Variants of a minibinder against ribosomal protein uS2

The target is small ribosomal subunit protein uS2 from Prochlorococcus marinus.

Target sequence: MAVVSLSEMMEAGAHFGHQTRRWNPKMSKYIYCARNGVHIIDLVKTALCMNNAYKWTRNAAKSGKRFLFVGTKKQASDVVAQEATRCGAAYVNQRWLGGMLTNWTTMKARIERLKDLERMESSGSIAMRPKKEAAVLRRELERLQKYLGGLKGMRRLPDVVVLVDQRRESNAVLEARKLDISLVSMLDTNCDPDLCEVPIPCNDDAVRSVQLILGRLADAINEGRKGSNAERKN

Starting binder: ARHMIRRVARTIDRLIRRMKKKPGQEEIIIWLIILKRAVSQEVPDWKSVIRLIIRKSGDRRLSRTLRRIHRILRRVIR

Predicted complex (target, then binder):
Amino acid sequence: MAVVSLSEMMEAGAHFGHQTRRWNPKMSKYIYCARNGVHIIDLVKTALCMNNAYKWTRNAAKSGKRFLFVGTKKQASDVVAQEATRCGAAYVNQRWLGGMLTNWTTMKARIERLKDLERMESSGSIAMRPKKEAAVLRRELERLQKYLGGLKGMRRLPDVVVLVDQRRESNAVLEARKLDISLVSMLDTNCDPDLCEVPIPCNDDAVRSVQLILGRLADAINEGRKGSNAERKN
Amino acid sequence: ARHMIRRVARTIDRLIRRMKKKPGQEEIIIWLIILKRAVSQEVPDWKSVIRLIIRKSGDRRLSRTLRRIHRILRRVIR
Repeated sequence: MAVVSLSEMMEAGAHFGHQTRRWNPKMSKYIYCARNGVHIIDLVKTALCMNNAYKWTRNAAKSGKRFLFVGTKKQASDVVAQEATRCGAAYVNQRWLGGMLTNWTTMKARIERLKDLERMESSGSIAMRPKKEAAVLRRELERLQKYLGGLKGMRRLPDVVVLVDQRRESNAVLEARKLDISLVSMLDTNCDPDLCEVPIPCNDDAVRSVQLILGRLADAINEGRKGSNAERKN
Repeated sequence: ARHMIRRVARTIDRLIRRMKKKPGQEEIIIWLIILKRAVSQEVPDWKSVIRLIIRKSGDRRLSRTLRRIHRILRRVIR
């Protein structure tokens, strides 16, 4: 049973890679052909990889693994937040800040500061301050919400990072690999398949392609968590 | 069953060549290329690809040939 149909992927434009000159030769096994100077990704292989990624992700979620979705490309940013939230995962969708994983002690403190500021705003504490102080606190709150809002539920480092654009998120890739965190990655024709554990060859520029893939991975996470809850009840 | 798959693949190649003669058919050509791949690999999901191409093309001759391909493949691919 296919997790994604060929027609779904074709309609989403998942088969369109980059211009042939921008390819990484290591992706050759996932490329079917070239047409009009653009590589066409082998969607039969994408379907197989997605079946594997679904099972791998479901099993990881069943084991209680923690997930972080990463995608800062403007057209994918909202989809990343939506799908991560839907499955209870953390996300980074604005900009990767250096040390988000490798300097976890500092990042954890900043997340706690964000929570403190949110409590101060909701309680009215900020509004009771002198106007200048309130403005400074509100600017800090706005900045932390923008960059760290998706991390508020993350009490420990993630076990798995789900990447939209491996090339764009190279700092996230380096940090995750340094910490031995598993990578599930959408791989366009310019990516390096050796840098991730769970490859999904597909177009990473089209919003519909990103939504299709992340949506199915979020479904796998939700399914895995339901299976874990059922085992605990028994 | 491999003989019938090869016949269908050749038929798809002929469709691709016909569509190349018409302007503005690039998307359909790419979809026929993907269909050929799915058929050659005996992927069961070939049905969804045929339906998509028929719906989007609006070409009666193409649709008629694809429906014939559908009937052949139904007997050969599970």

All structures and binding outcomes described here come from computation, not from experiment.

The first variant combines R37W and D45I. In the starting baseline, binder Arg37 in helix 2 lies against target Tyr32 and forms a salt bridge with Asp42, while binder Asp45 in helix 3 touches target Ser5 and hydrogen-bonds to the Leu6 backbone. Per the model, the pair probably impairs recognition of the target severely. No reliable binding mode emerges, possibly because two polar anchors disappear together.

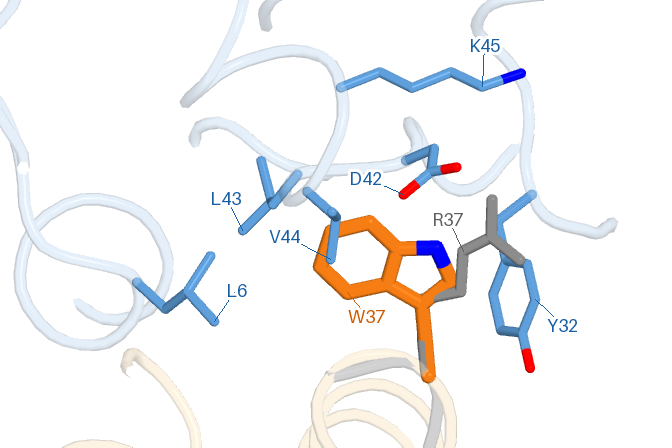
R37W overlaid on the earlier pose, with the old side chain gray, the new one orange and target residues, including Tyr32 and Asp42, blue. Throughout, dashed lines are the polar contacts of just the one model drawn; the text follows the consensus of the predictions, so the two can differ.

Q41R and S48G alter binder Gln41 in helix 2, which grazes target Val44, and Ser48 in helix 3, which hydrogen-bonds to target Ser7. The edits are predicted to compromise affinity. Arg41 remains as peripheral as the glutamine, and Gly48 hardly reaches Ser7. Loss of the hydroxyl is a plausible cause, and glycine may also loosen the helix.

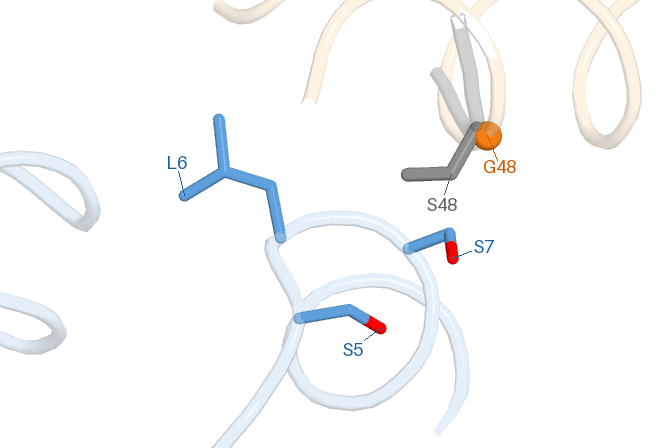
S48G beside target Ser5, Leu6 and Ser7.

The next variant pairs S48T, at the same serine, with E26D. Binder Glu26 in helix 2 rests against target Arg35, forms a salt bridge with it and hydrogen-bonds to Asn36. Given these edits, the binder is expected to bind worse. Asp26 keeps both polar links but loses the packing, and Thr48 makes no hydrogen bond to Ser7. Side-chain geometry may therefore matter even when the functional groups are retained.

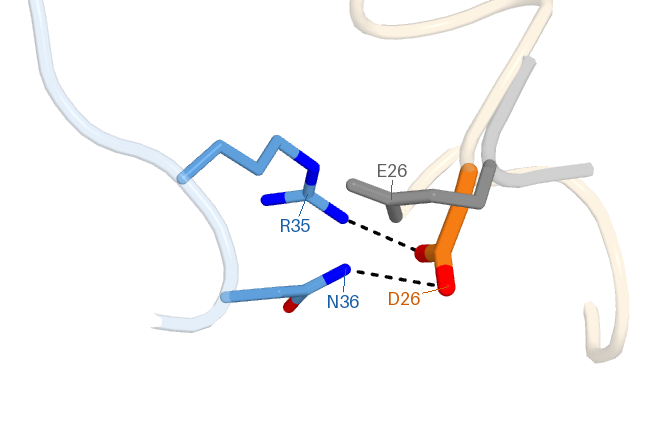
E26D beside target Arg35 and Asn36.

I33Y and Q41N change two helix 2 residues: Ile33, which contacts target Tyr32, and the peripheral Gln41. Predicted binding is far worse than that of the baseline. Tyr33 still meets Tyr32 and adds a backbone hydrogen bond, Asn41 has no lasting contact, and binder Ile30 replaces Ile29 against target Arg35. These modest shifts do not explain so large a decline.

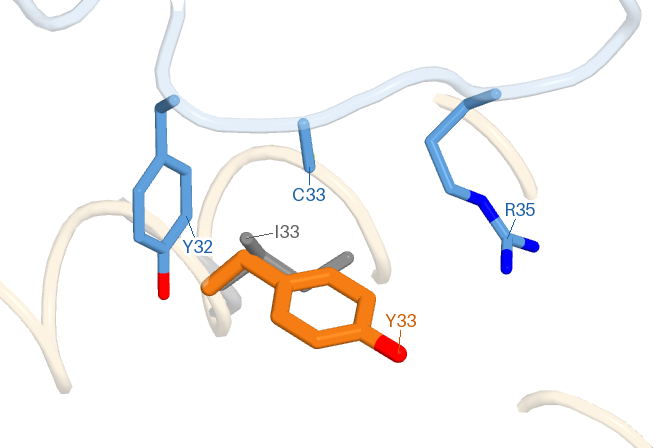
I33Y beside target Tyr32, Cys33 and Arg35.

In helix 3, D45S and R55Y replace the aspartate bonded to the target Leu6 backbone and the arginine paired with target Glu11. Per the model, recognition probably suffers greatly. The binder cannot be placed with confidence, which suggests that one or both polar links help to position this helix.

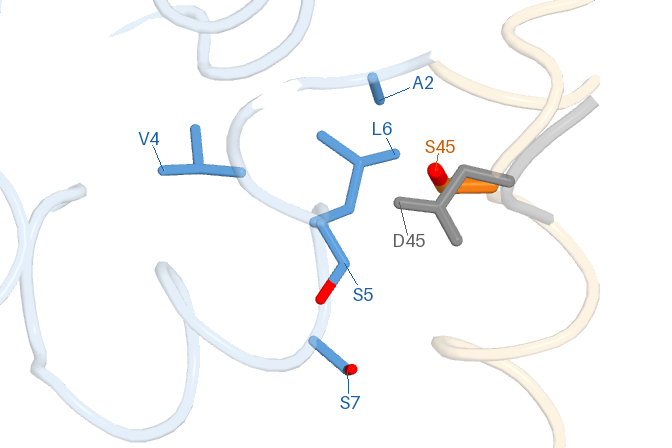
D45S overlaid on the earlier pose, near target Ser5, Leu6 and Ser7.

K20E reverses the charge of binder Lys20 in helix 1, close to target Arg35, while I33M replaces the isoleucine against target Tyr32. The edits boost predicted affinity, and this variant becomes the baseline. Glu20 forms a salt bridge with Arg35, and Met33 lies against that arginine while making a backbone hydrogen bond to Tyr32. Turning repulsion into attraction probably helps, as may the flexibility of methionine, but the two contributions cannot be separated.

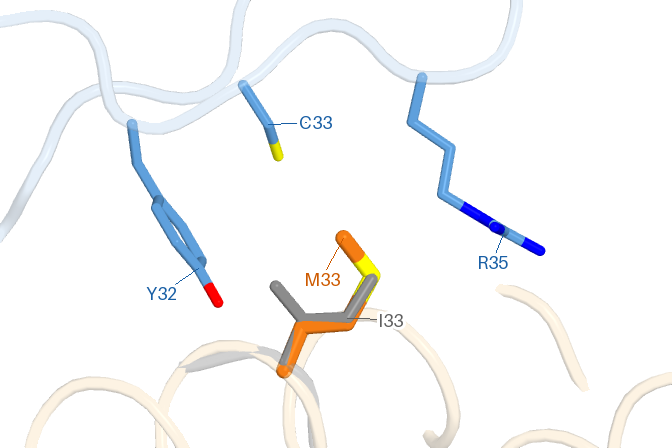
I33M beside target Tyr32, Cys33 and Arg35.

E26N and R37A neutralize the binder residues paired with target Arg35 and Asp42, respectively. With these edits, the binder is expected to bind far worse. Asn26 hydrogen-bonds to Arg35 and Asn36, Ala37 retains only the Tyr32 contact, and binder Ser48 loses its bond to the target Ser7 backbone. The likely cost is the removal of two salt bridges, with nothing at position 37 left to engage Asp42.

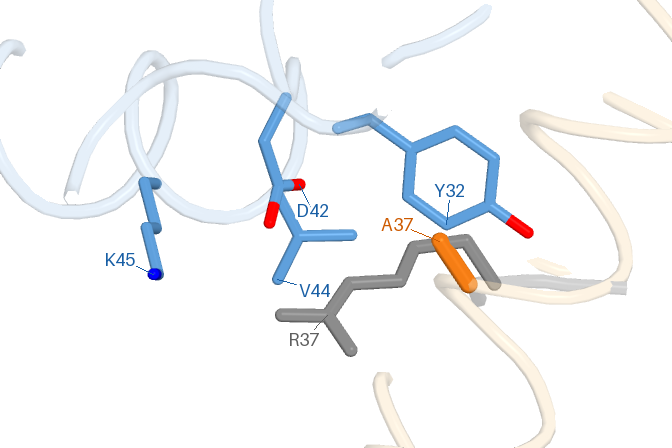
R37A beside target Tyr32, Asp42, Val44 and Lys45.

E26R and V49Y change the glutamate at target Arg35 and binder Val49 in helix 3, which sits against target Leu6 and Met10. Modelled binding is far worse than that of the baseline, and no dependable pose is found. Arg26 would be expected to repel Arg35, and tyrosine may be too large for the space beside Leu6 and Met10.

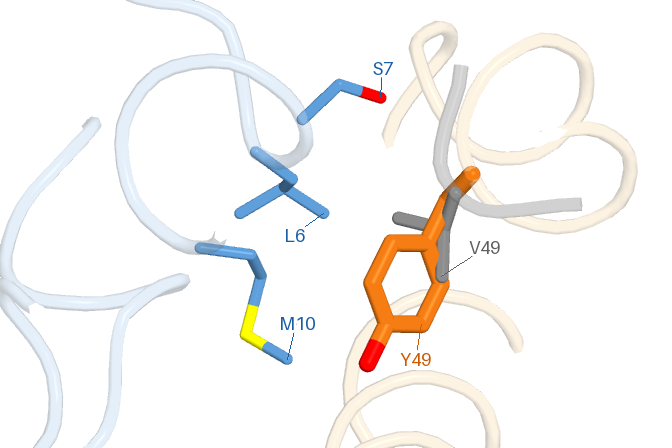
V49Y beside target Leu6, Ser7 and Met10.

E26Y and R37I again replace the binder's partners for target Arg35 and Asp42. Per the model, they probably impair recognition sharply. The arrangement of the complex becomes uncertain. Neither new side chain carries a complementary charge, and greater hydrophobicity appears to be no substitute on this polar part of the target.

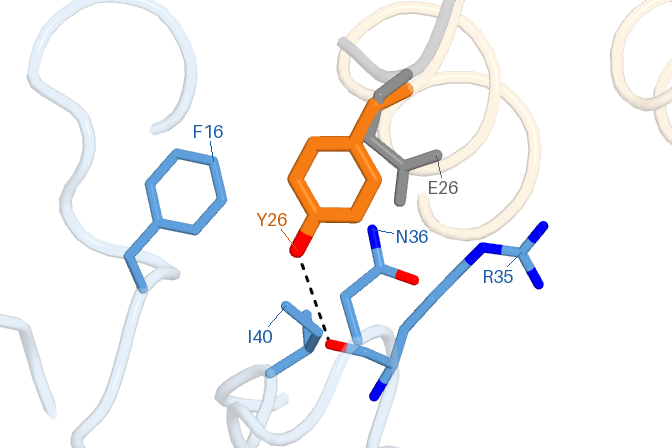
E26Y beside target Phe16, Arg35, Asn36 and Ile40.

R37H comes with V49A. Binder Arg37 contacts target Tyr32 and Asp42 and lies near Lys45, while binder Val49 meets target Leu6 and Met10. The edits are predicted to boost affinity, and both are carried into the new baseline. His37 touches Tyr32 and hydrogen-bonds to Asp42, Ala49 keeps both of the valine's contacts, and binder Ile30 and Ile34 gain packing against target Arg35 and Leu43, respectively. A largely neutral histidine may satisfy Asp42 without repelling Lys45, and alanine may let the helices settle closer, although neither edit is tested alone.

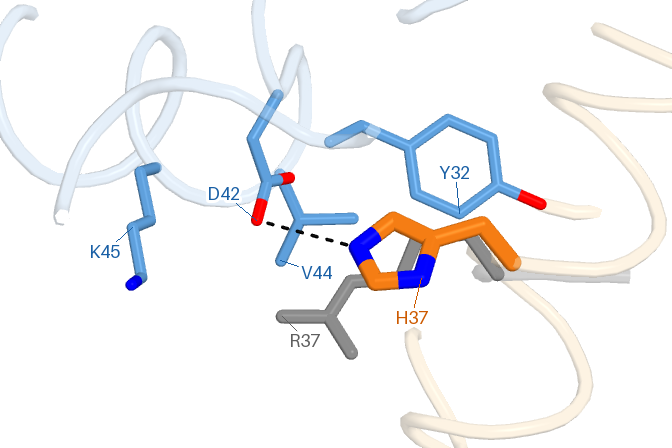
R37H beside target Tyr32, Asp42, Val44 and Lys45.

In helix 2, I29V shortens a residue that now only brushes target Arg35, and W31F reduces the ring resting on target Met10. Given these edits, the binder is expected to bind about as well, and the baseline is unchanged. Val29 stays marginal and Phe31 still meets Met10, so a smaller aromatic ring seems sufficient. A salt bridge from binder Lys56 to target Glu11 disappears without evident cost.

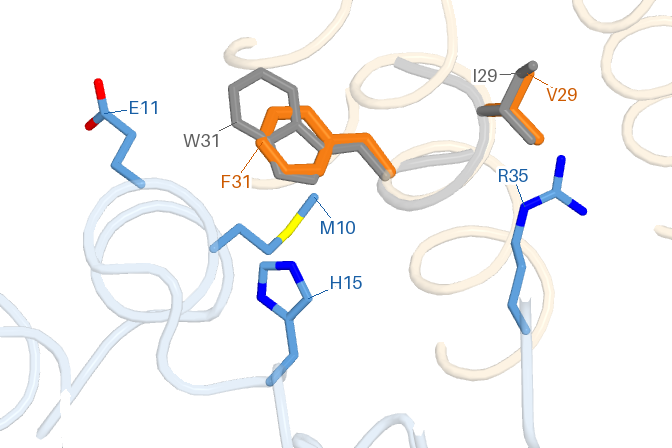
W31F and I29V with target Met10, Glu11, His15 and Arg35.

W31F is next combined with I30T, at a helix 2 isoleucine that contacts target Phe16 and Arg35. Predicted binding is on par with that of the baseline, which is retained. Phe31 again meets Met10, while Thr30 only skims target His15, Arg35 and Ile40. Binder Glu26 loses its packing against Arg35, but new contacts from binder Ile29 to Arg35 and from Lys56 to target Glu11 may compensate.

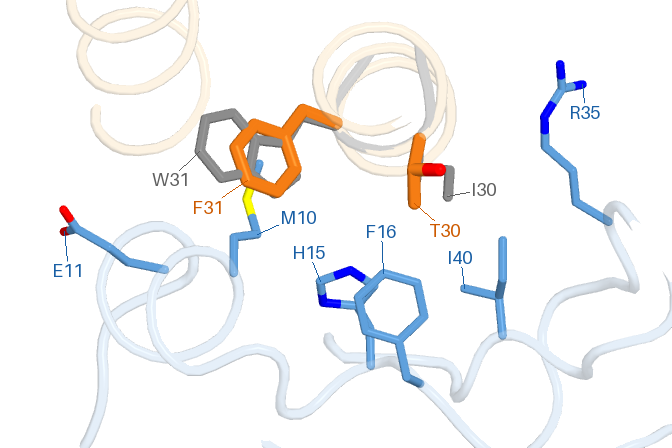
I30T and W31F with target Met10, His15, Phe16 and Arg35.

A38L changes a helix 2 alanine at the fringe of target Leu6 and Val44, and L52H changes a helix 3 leucine lying across target Ser7, Met10 and Glu11. Per the model, recognition is probably much poorer. No well-defined complex results. Leucine may crowd position 38, or the polar histidine may cover Met10 poorly.

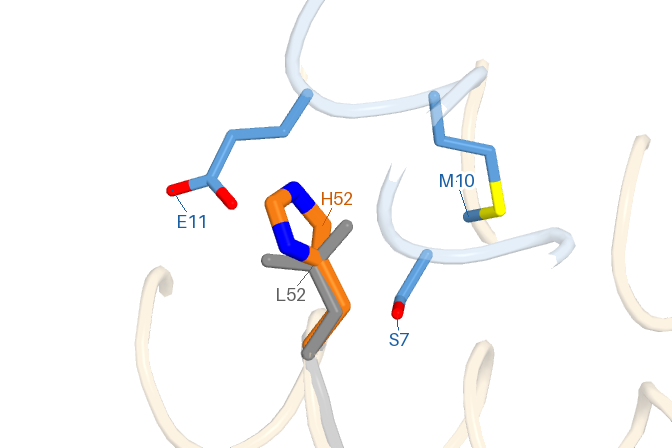
L52H overlaid on the earlier pose, near target Ser7, Met10 and Glu11.

H37F and L52A replace the histidine bonded to target Asp42 and the same helix 3 leucine. The edits are predicted to compromise affinity heavily, and the binder's placement is again unresolved. Phenylalanine cannot supply the hydrogen bond to Asp42, and alanine offers Met10 much less nonpolar surface, so either could be responsible.

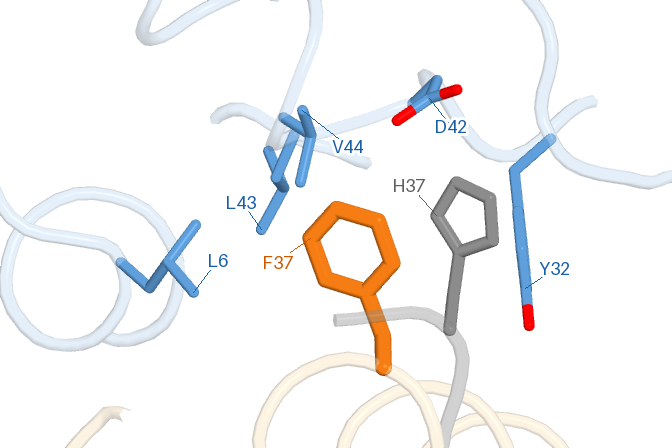
H37F beside target Tyr32, Asp42, Leu43 and Val44.

I30S and A49I alter binder Ile30, against target Phe16 and Arg35, and binder Ala49, against target Leu6 and Met10. With this pair, the binder is expected to bind worse. Ser30 touches Phe16 and hydrogen-bonds to target His15, and Ile49 keeps the alanine's partners. Some contacts are gained elsewhere, but binder Glu26, Ile34 and Asp45 lose packing against target Arg35, Leu43 and Ser5, respectively. Bulk at position 49 may hold the binder away, in keeping with the earlier variants there, though Ser30 could also contribute.

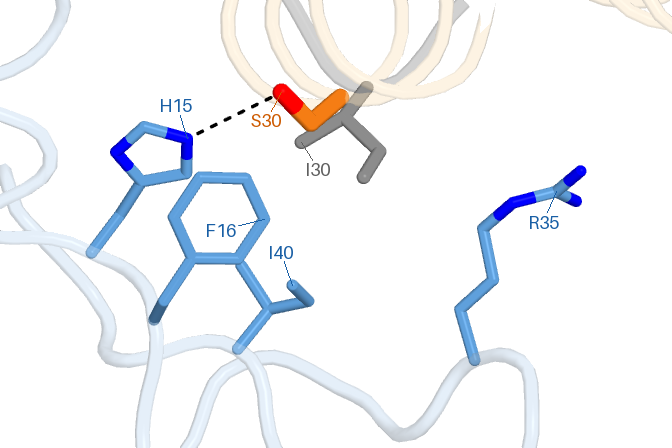
I30S beside target His15, Phe16, Arg35 and Ile40.

I34V shortens the helix 2 residue touching target Met10, His15 and Leu43, while I53R replaces a helix 3 isoleucine that also meets Met10. Computed binding is far worse than that of the baseline. Val34 no longer reaches Leu43, and Arg53 leaves Met10 for a glancing contact with target Glu11. Binder Ser48, Ala49 and Arg55 also lose their respective links to Ser7, Met10 and Glu11. Thinning the hydrophobic cluster while adding a charge probably unseats helix 3.

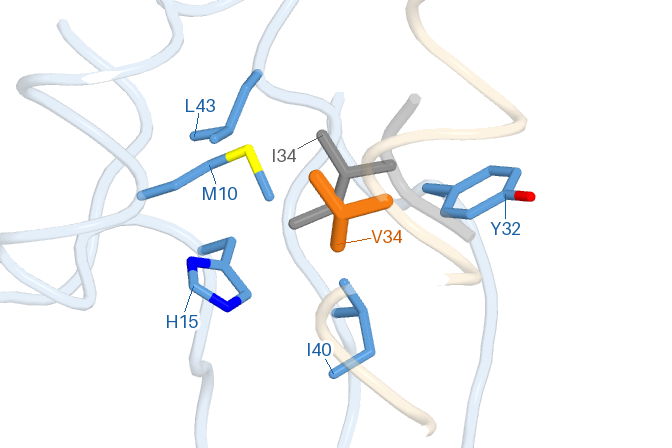
I34V beside target Met10, His15 and Leu43.

The best design overall carries K20E, I33M, R37H and V49A. Its interface is modelled with confidence, and its predicted binding is far better than that of the starting binder.

Final binder: ARHMIRRVARTIDRLIRRMEKKPGQEEIIIWLMILKHAVSQEVPDWKSAIRLIIRKSGDRRLSRTLRRIHRILRRVIR

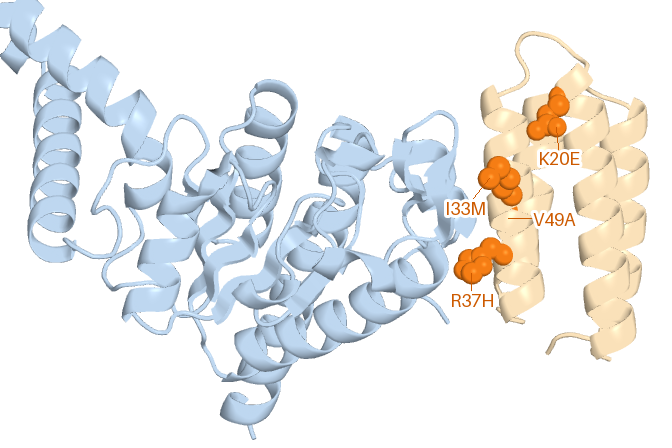
The whole final complex, with the target pale blue, the binder pale orange and side chains that differ from the start as orange spheres.

Against this target, the predictions favor a hydrophobic center flanked by matched polar groups. Around target Met10, they favor binder Ile34, Leu52 and Ile53, either tryptophan or phenylalanine at position 31, and a small residue such as alanine at 49. Target Arg35 is best served by glutamates at binder positions 20 and 26, with methionine at 33. Binder position 37 appears to need a hydrogen-bond donor for target Asp42, with histidine a good fit beside target Lys45. Along helix 3, the preferred design keeps Asp45 and Ser48 for the target backbone at Leu6 and Ser7, and Arg55 for target Glu11. Binder positions 29 and 30 seem to tolerate modest changes.

The predictions disfavor positive charge facing target Arg35, nonpolar residues at binder position 37, bulk at 49, and smaller or polar replacements at 34, 52 and 53. Because every variant carries two edits, these preferences for individual positions remain inferences.